The target is a Barstar family protein from Paenibacillus.

Target sequence: MINNNIDLTLGQPYFYIKKGDLSEFTNLLWDLRRVNEQWIARLVRGTKCNTTENLFNEFSAVFQFPWYFGENWNAFDECINDFSWLNAESYVLFISNSEALLELNMESLVTFLNIMKNTIMEWEQDRDFGAMKTSPIPFKIIFHSTEGNAQKVINKFQELGIDLVII

Starting nanobody, numbered sequentially along the chain: QVQLQESGGGLVQAGGSLRLSCAASGRTDSIYYMGWFRQAPGTEREFVAAITTKIGRTYYADSVKGRFTISIDKAKNTVYLQMNSLKPEDTAVYYCAALTGRRSRNAELYWGQGTQVTVSS

Here is the predicted structure of the unmutated complex.
């Protein structure tokens, strides 16, 4: 059972941050995977997402984006909002070393966070268009940062409209 | 507002082919999905095929897989349904549909007037 006060039900909070060692962060991911097989918890490595191109590669591998993924923001947005190949009762995205996430491209970071914020809110609504029918599904993002970088990440995300719940 | 205009329906013998077209006009930039549904008398409207307007990902009902192909011409905001190997059970009014969002709360669903497809034995 998870003892870090993460709420995997519909509604806020949507965004969490865990400070400290990466090993504790990956243990949390492992603990979540063991609770319910219908939860899809996946790890994206922030250190592999320092550029937009690298982010697309990491997400494509982690979430198994279809072969036709065009590696642009429109294609990314469509894939993360489709997941017809990745059916789940809940999605939980773990992002390690979030201080490195798009660290050299603030414009891309703004775009990414806006897409993810909209994605979470959209997954909490019905989709009913033929074969793409889905019920509301919680989508949560848990960020990791080292202790020394955590306050910078928290402040940066706050400025971009993302309030992180510290766990 | 989105307007949808279908064309291409008609009468065809079993085993034949037809190509349906659906041109979208108005606020087409807001459309995320376009597709086709069909309704035979005395039945509920059923999903046939859909395509995403940004990437072009396609979805098909099991009853039409391998026989029908949906495609899009983004420059013309037009979707096509190529229907091959037609069967009498494909007889229905075919409706073009467009959805302006991905999810129900911010989405508007638009329908065309329908075009009759009749497959004779």
């Amino acid at each position: 059972m998870i003892n870090n006060n993460i709420d995997l039900t519909l509604g806020q909070p949507y965004f969490y941050i865990k400070k400290g060692d990466l090993s504790e962060f990956t243990n949390l991911l492992w603990d979540l995977r063991r609770v319910n097989e219908q939860w899809i918890a996946r790890l994206v490595r922030g250190t592999k997402c320092n550029t937009t191109e690298n982010l697309f590669n990491e997400f494509s591998a982690v979430f198994q984006f279809p072969w036709y993924f065009g590696e642009n923001w429109n294609a990314f947005d469509e894939c993360i909002n489709d997941f017809s190949w990745l059916n789940a009762e809940s999605y939980v995205l773990f992002i390690s070393n979030s201080e490195a996430l798009l660290e050299l491209n603030m414009e891309s970071l703004v775009t990414f966070l806006n897409i993810m914020k909209n994605t979470i809110m959209e997954w909490e609504q019905d989709r009913d268009f033929g074969a793409m029918k889905t019920s509301p599904i919680p989508f949560k993002i848990i960020f990791h940062s080292t202790e020394g970088n955590a306050q910078k990440v928290i402040n940066k995300f706050q400025e971009l409209g993302i309030d992180l719940v510290i766990i | 507002q989105v307007q949808l205009q279908e064309s291409g329906g008609g009468l065809v013998q079993a085993g034949g082919s037809l190509r349906l077209s659906c041109a979208a006009s108005g606020r087409t930039d807001s459309i995320y999905y376009m597709g086709w549904f069909r309704q035979a008398p005395g039945t509920e409207r059923e999903f046939v095929a859909a395509i995403t307007t940004k990437i072009g990902r396609t979805y098909y009902a099991d009853s039409v897989k391998g026989r029908f192909t949906i495609s899009i011409d983004k420059a013309k905001n037009t979707v096509y349904l190529q229907m091959n190997s037609l069967k009498p059970e494909d007889t229905a009014v075919y409706y073009c549909a467009a959805l302006t969002g991905r999810r129900s709360r911010n989405a508007e669903l638009y329908w065309g007037q329908g075009t009759q497809v009749t497959v004779s034995s």

All structures and affinity changes come from a model's predictions for each variant, not from measurement.

## Round 1: R105S

R105S, in CDR3, is expected to enhance affinity. Binder Arg105 rests against target Gln125 and hydrogen-bonds to it through the backbone. Serine keeps that bond and adds one from its side chain, which may explain the gain. Elsewhere, binder Tyr59 gains a hydrogen bond to target Ser84, while binder Arg57 loses contact with target Tyr68. This variant becomes the parent.

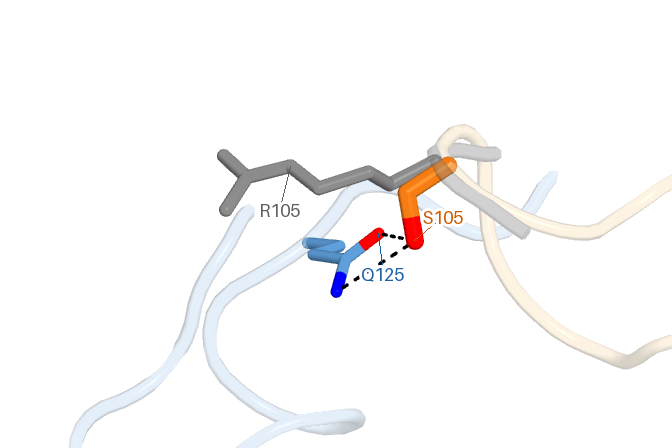
R105S beside target Gln125, with the old side chain gray, the new one orange and the target blue. Dashes in these pictures mark polar contacts in a single prediction; the text follows the consensus of the predictions, so the two can differ.

## Round 2: S105F

S105F is expected to reduce affinity sharply. Phenylalanine lacks the hydroxyl that binder Ser105 offers target Gln125, and its ring may be too bulky here. The variant cannot be placed reliably on the target, and Ser105 stays.

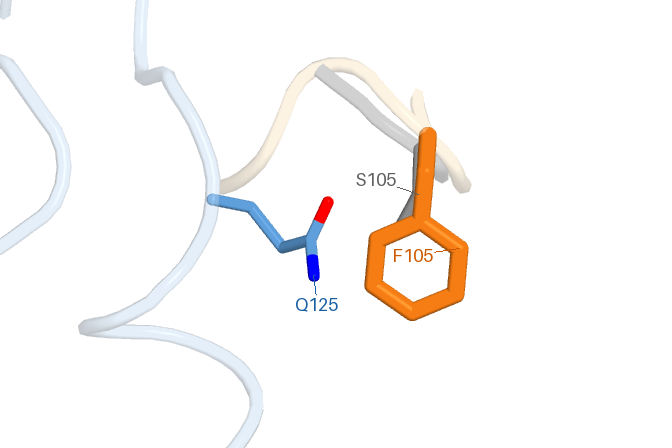
S105F beside target Gln125.

## Round 3: I55P/L99F

A large reduction in affinity is expected from I55P/L99F. In the parent, CDR2 Ile55 contacts target Tyr68, Ala75, Glu78 and Cys79 and makes a backbone hydrogen bond to Glu78, while CDR3 Leu99 lies against target Phe129. Proline has no backbone NH and could disturb the loop, but without a dependable structure neither change can be singled out. Both are dropped.

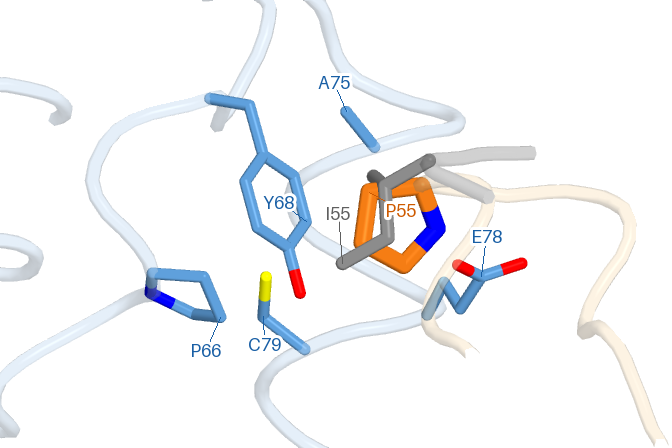
I55P overlaid on the parent's pose, near target Tyr68, Ala75, Glu78 and Cys79.

## Round 4: K54R/S105D

K54R/S105D is expected to reduce affinity. In CDR2, Arg54 reproduces the lysine's contacts with target Asn74 and Glu78. Binder Asp105 keeps only the backbone bond to target Gln125, and binder Arg103 loses its bonds to the backbone of target Asn81 and Glu122. New bonds from binder Ser104 to target Gln125 apparently do not compensate. Aspartate may suit this acidic neighborhood poorly, although its effect is not isolated. The parent is retained.

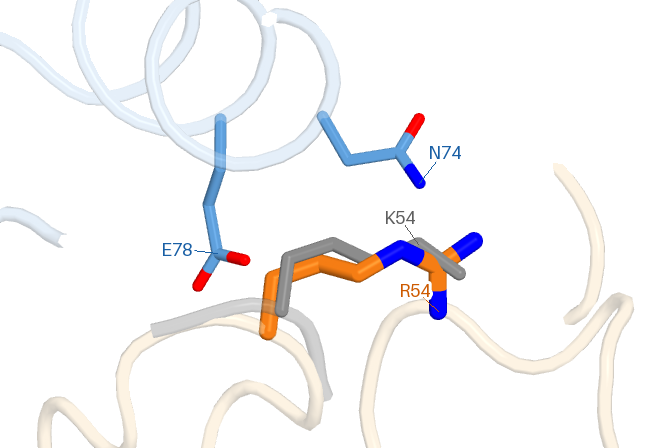
K54R with target Asn74 and Glu78.

## Round 5: T52S/R57N

Together, the CDR2 changes T52S/R57N are expected to reduce affinity greatly. Binder Thr52 touches and hydrogen-bonds to target Glu78. Binder Arg57 forms a salt bridge with target Asp82, bonds to Ser84 and leans on Trp85. Both replacements are smaller and may give up packing, but the modelled complex is too uncertain to show this. Neither is kept.

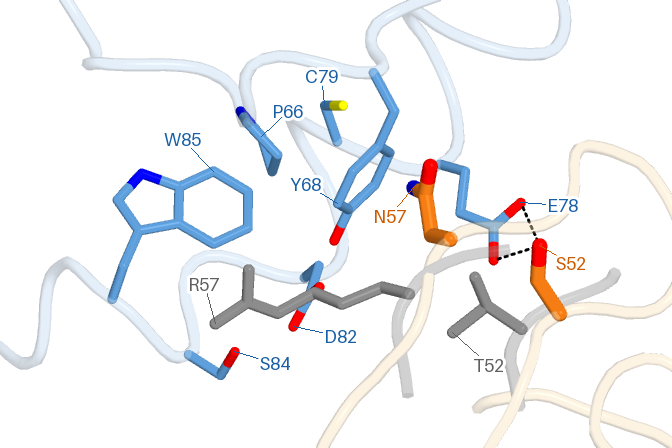
T52S/R57N near target Glu78, Asp82, Ser84 and Trp85.

## Round 6: N106L

N106L, in CDR3, is expected to reduce affinity markedly. Binder Asn106 only grazes target Glu122, and the leucine variant has no reliable binding geometry, so the contacts do not explain the loss. Asn106 remains.

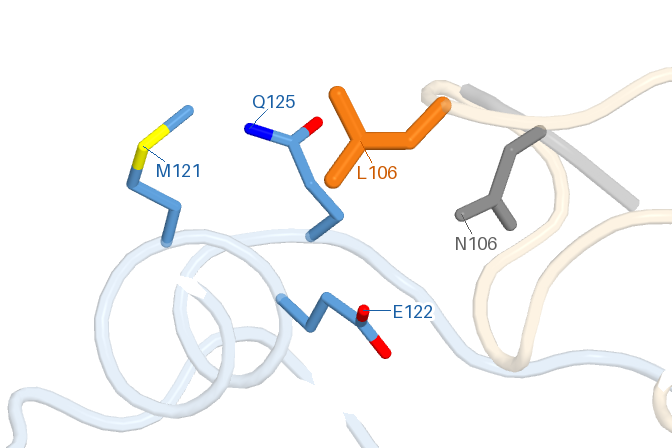
N106L near target Met121, Glu122 and Gln125.

## Round 7: T52V

With T52V, affinity is expected to be much reduced. Valine resembles threonine in shape but has a methyl in place of the hydroxyl. The hydrogen bond from binder Thr52 to target Glu78 therefore seems important, although the variant's own contacts are unresolved. The parent keeps threonine.

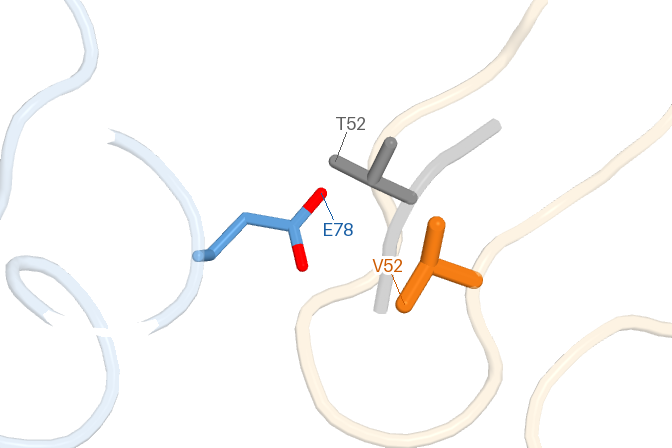
T52V beside target Glu78.

## Round 8: R57Y

R57Y is expected to enhance affinity. The binder gives up the arginine's salt bridge to target Asp82 and its hydrogen bond to Ser84, and the tyrosine instead lies against target Pro66, Ser84 and Trp85. The proline and tryptophan rings offer a largely nonpolar surface, where aromatic packing may be worth more than a charge pair. Tyr57 joins Ser105 in the parent.

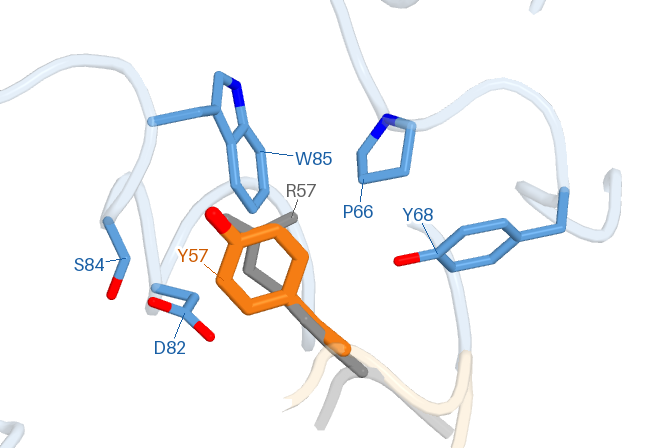
R57Y among target Pro66, Tyr68, Asp82, Ser84 and Trp85.

## Round 9: E108K/L109Y

The CDR3 pair E108K/L109Y is expected to enhance affinity. Binder position 108 makes no persistent target contact with either side chain, and binder Tyr109 meets target Phe129 as leucine does. Ring-to-ring packing may help, as may a more positive charge facing an acidic target, but the contacts do not settle the cause. Both changes are carried forward.

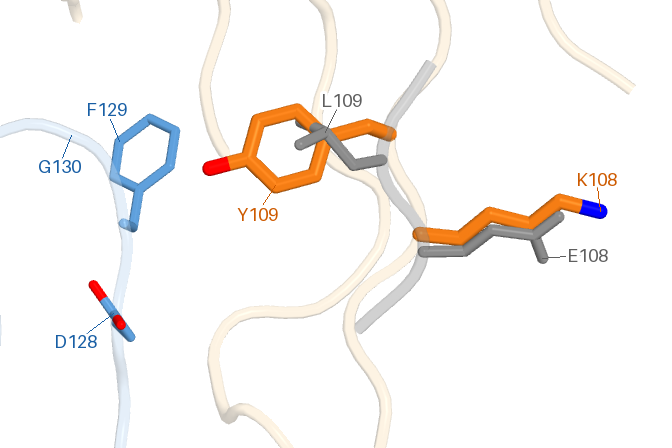
E108K/L109Y with target Asp128, Phe129 and Gly130.

## Round 10: I55Q/R103G

I55Q/R103G is expected to reduce affinity severely. Binder Ile55 occupies a mostly hydrophobic patch of target Pro66, Tyr68, Ala75 and Cys79. CDR3 Arg103 bonds to the backbone of target Asn81 and Glu122 and lies along Glu122, Trp123, Gln125 and Arg127. Either the polar glutamine or the loss of the arginine side chain could be costly. No trustworthy complex emerges, and the parent stands.

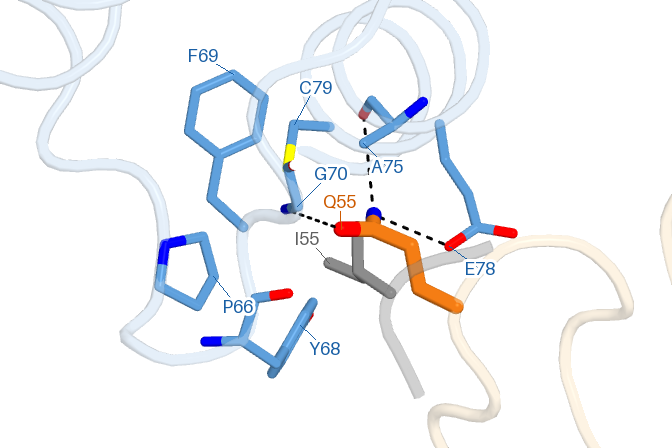
I55Q near target Pro66, Tyr68, Ala75, Glu78 and Cys79.

## Round 11: Y33F/Y57G

Strongly reduced affinity is expected for Y33F/Y57G. CDR1 Tyr33 contacts target Phe129 and Met132, whereas phenylalanine retains only Phe129. Binder Gly57 loses the packing against target Pro66, Ser84 and Trp85 and merely brushes Tyr68. Both positions shed contacts, so either may contribute, and the pair is discarded.

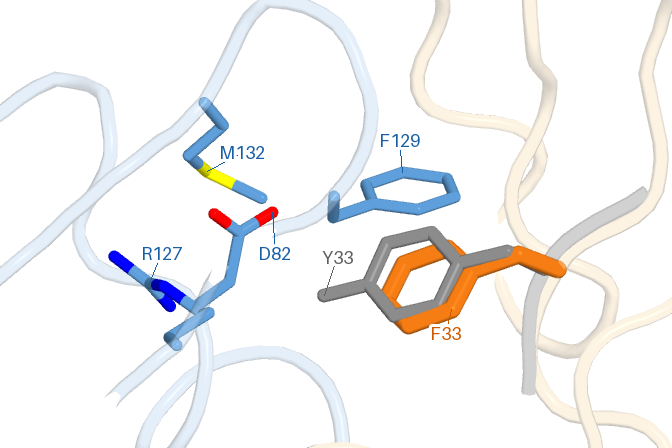
Y33F with target Asp82, Arg127, Phe129 and Met132.

## Round 12: T53K/G56Y

T53K/G56Y, in CDR2, is expected to reduce affinity substantially. The backbone bond from binder Thr53 to target Glu78 gives way to a glancing contact. Binder Tyr56 settles against target Tyr68, which glycine hardly reaches, but neighboring binder Ile55 loses target Pro66 and Tyr68. The loop seems to trade established contacts for less useful ones, and neither change is adopted.

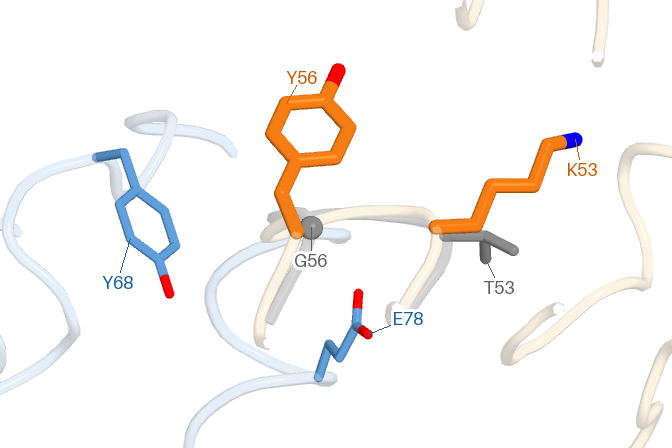
T53K/G56Y with target Tyr68 and Glu78.

## Round 13: Y33L

Y33L is expected to reduce affinity. Leucine still touches target Phe129 but not Met132, and binder Tyr109 also loses Phe129. Binder Tyr32 gains contacts with target Glu78 and Asp82, apparently without making up the difference. Binder Tyr33 may help organize the packing around target Phe129, and it stays.

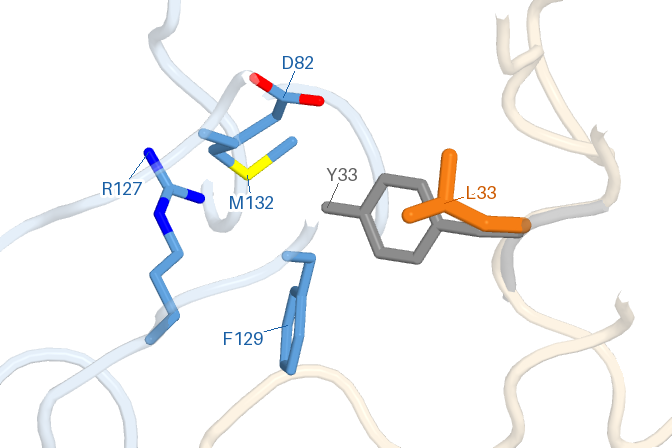
Y33L with target Asp82, Arg127, Phe129 and Met132.

## Round 14: T53K

On its own, T53K is expected to reduce affinity steeply. Binder position 53 again loses its backbone bond to target Glu78, and lysine forms no salt bridge despite the opposite charge. Threonine may support the loop shape that this bond needs. A large predicted loss thus arises without G56Y, and the parent is unchanged.

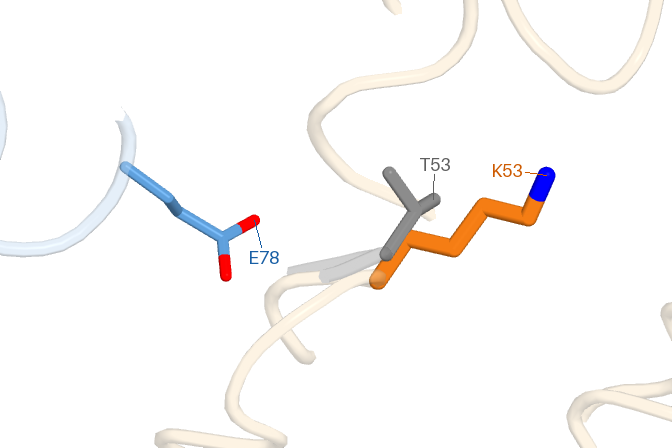
T53K beside target Glu78.

## Round 15: R103T/Y109N

For R103T/Y109N, a large reduction in affinity is expected. Binder Thr103 still touches target Glu122 and Gln125, but loses the arginine's bonds to the target backbone and its packing with Trp123 and Arg127. Binder Asn109 does not maintain the contact with target Phe129. Shorter reach at either site could account for the result, and both changes are rejected.

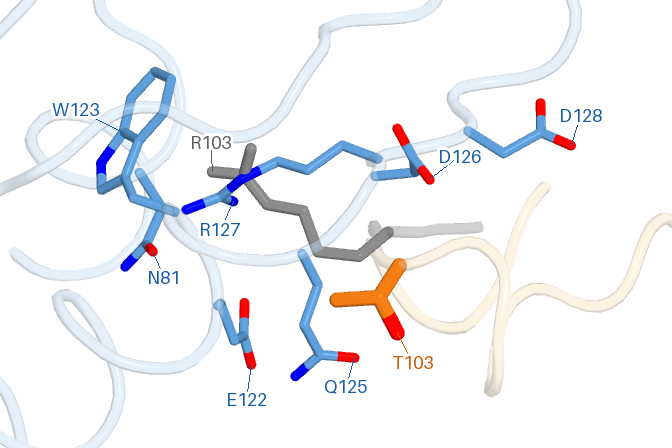
R103T near target Asn81, Glu122, Trp123, Gln125 and Arg127.

## Round 16: Y33W/N106F

Y33W/N106F is expected to reduce affinity greatly. Tryptophan may crowd the site where binder Tyr33 meets target Phe129 and Met132, and phenylalanine at binder position 106 is hydrophobic, like the leucine of round 6. The variant's placement is uncertain and the two effects cannot be separated. The parent is kept.

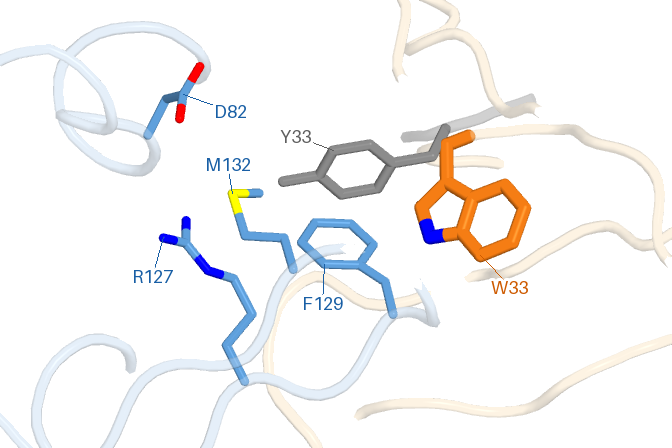
Y33W with target Asp82, Arg127, Phe129 and Met132.

## Resulting design

The best design carries R57Y/R105S/E108K/L109Y, a combination expected to enhance affinity greatly over the starting nanobody.

Final sequence: QVQLQESGGGLVQAGGSLRLSCAASGRTDSIYYMGWFRQAPGTEREFVAAITTKIGYTYYADSVKGRFTISIDKAKNTVYLQMNSLKPEDTAVYYCAALTGRRSSNAKYYWGQGTQVTVSS

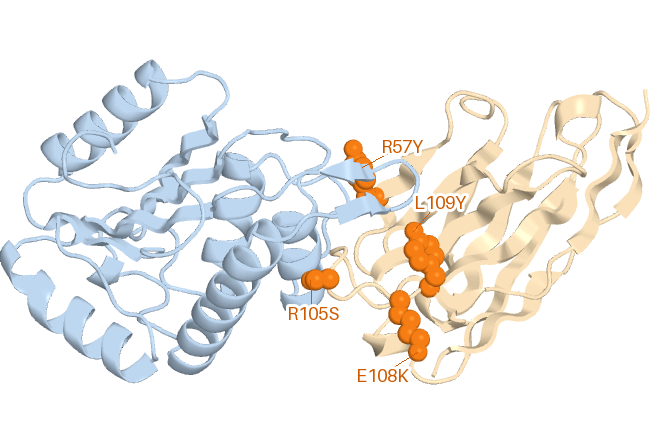
The final complex, with the target pale blue, the binder pale orange and side chains that differ from the start as orange spheres.

## What the predictions favor

In CDR2, the predictions favor a loop that holds target Glu78 through the Thr52 hydroxyl and the backbone of binder residues 53 to 55. Beside it, aliphatic Ile55 and aromatic Tyr57 of the binder cover the surface around target Pro66, while binder Tyr59 bonds to target Asp82 and Ser84.

Target Phe129 calls for hydrophobic and aromatic partners, supplied by binder Tyr33, Ala50, Leu99 and Tyr109, the last favored in combination with Lys108. In CDR3, Arg102 pairs with target Asp77 and Glu122, the long Arg103 reaches the target backbone, and a small, neutral hydrogen-bonding residue at 105 suits target Gln125.

The predictions disfavor valine at binder position 52, lysine at 53, leucine at 33 and bulky hydrophobic residues at 105 or 106. Paired changes that replace Ile55 or put a small residue at 57 or 103 also fare poorly. Although the site is acidic, preserving hydrogen bonds and packing appears more useful than simply adding positive charge.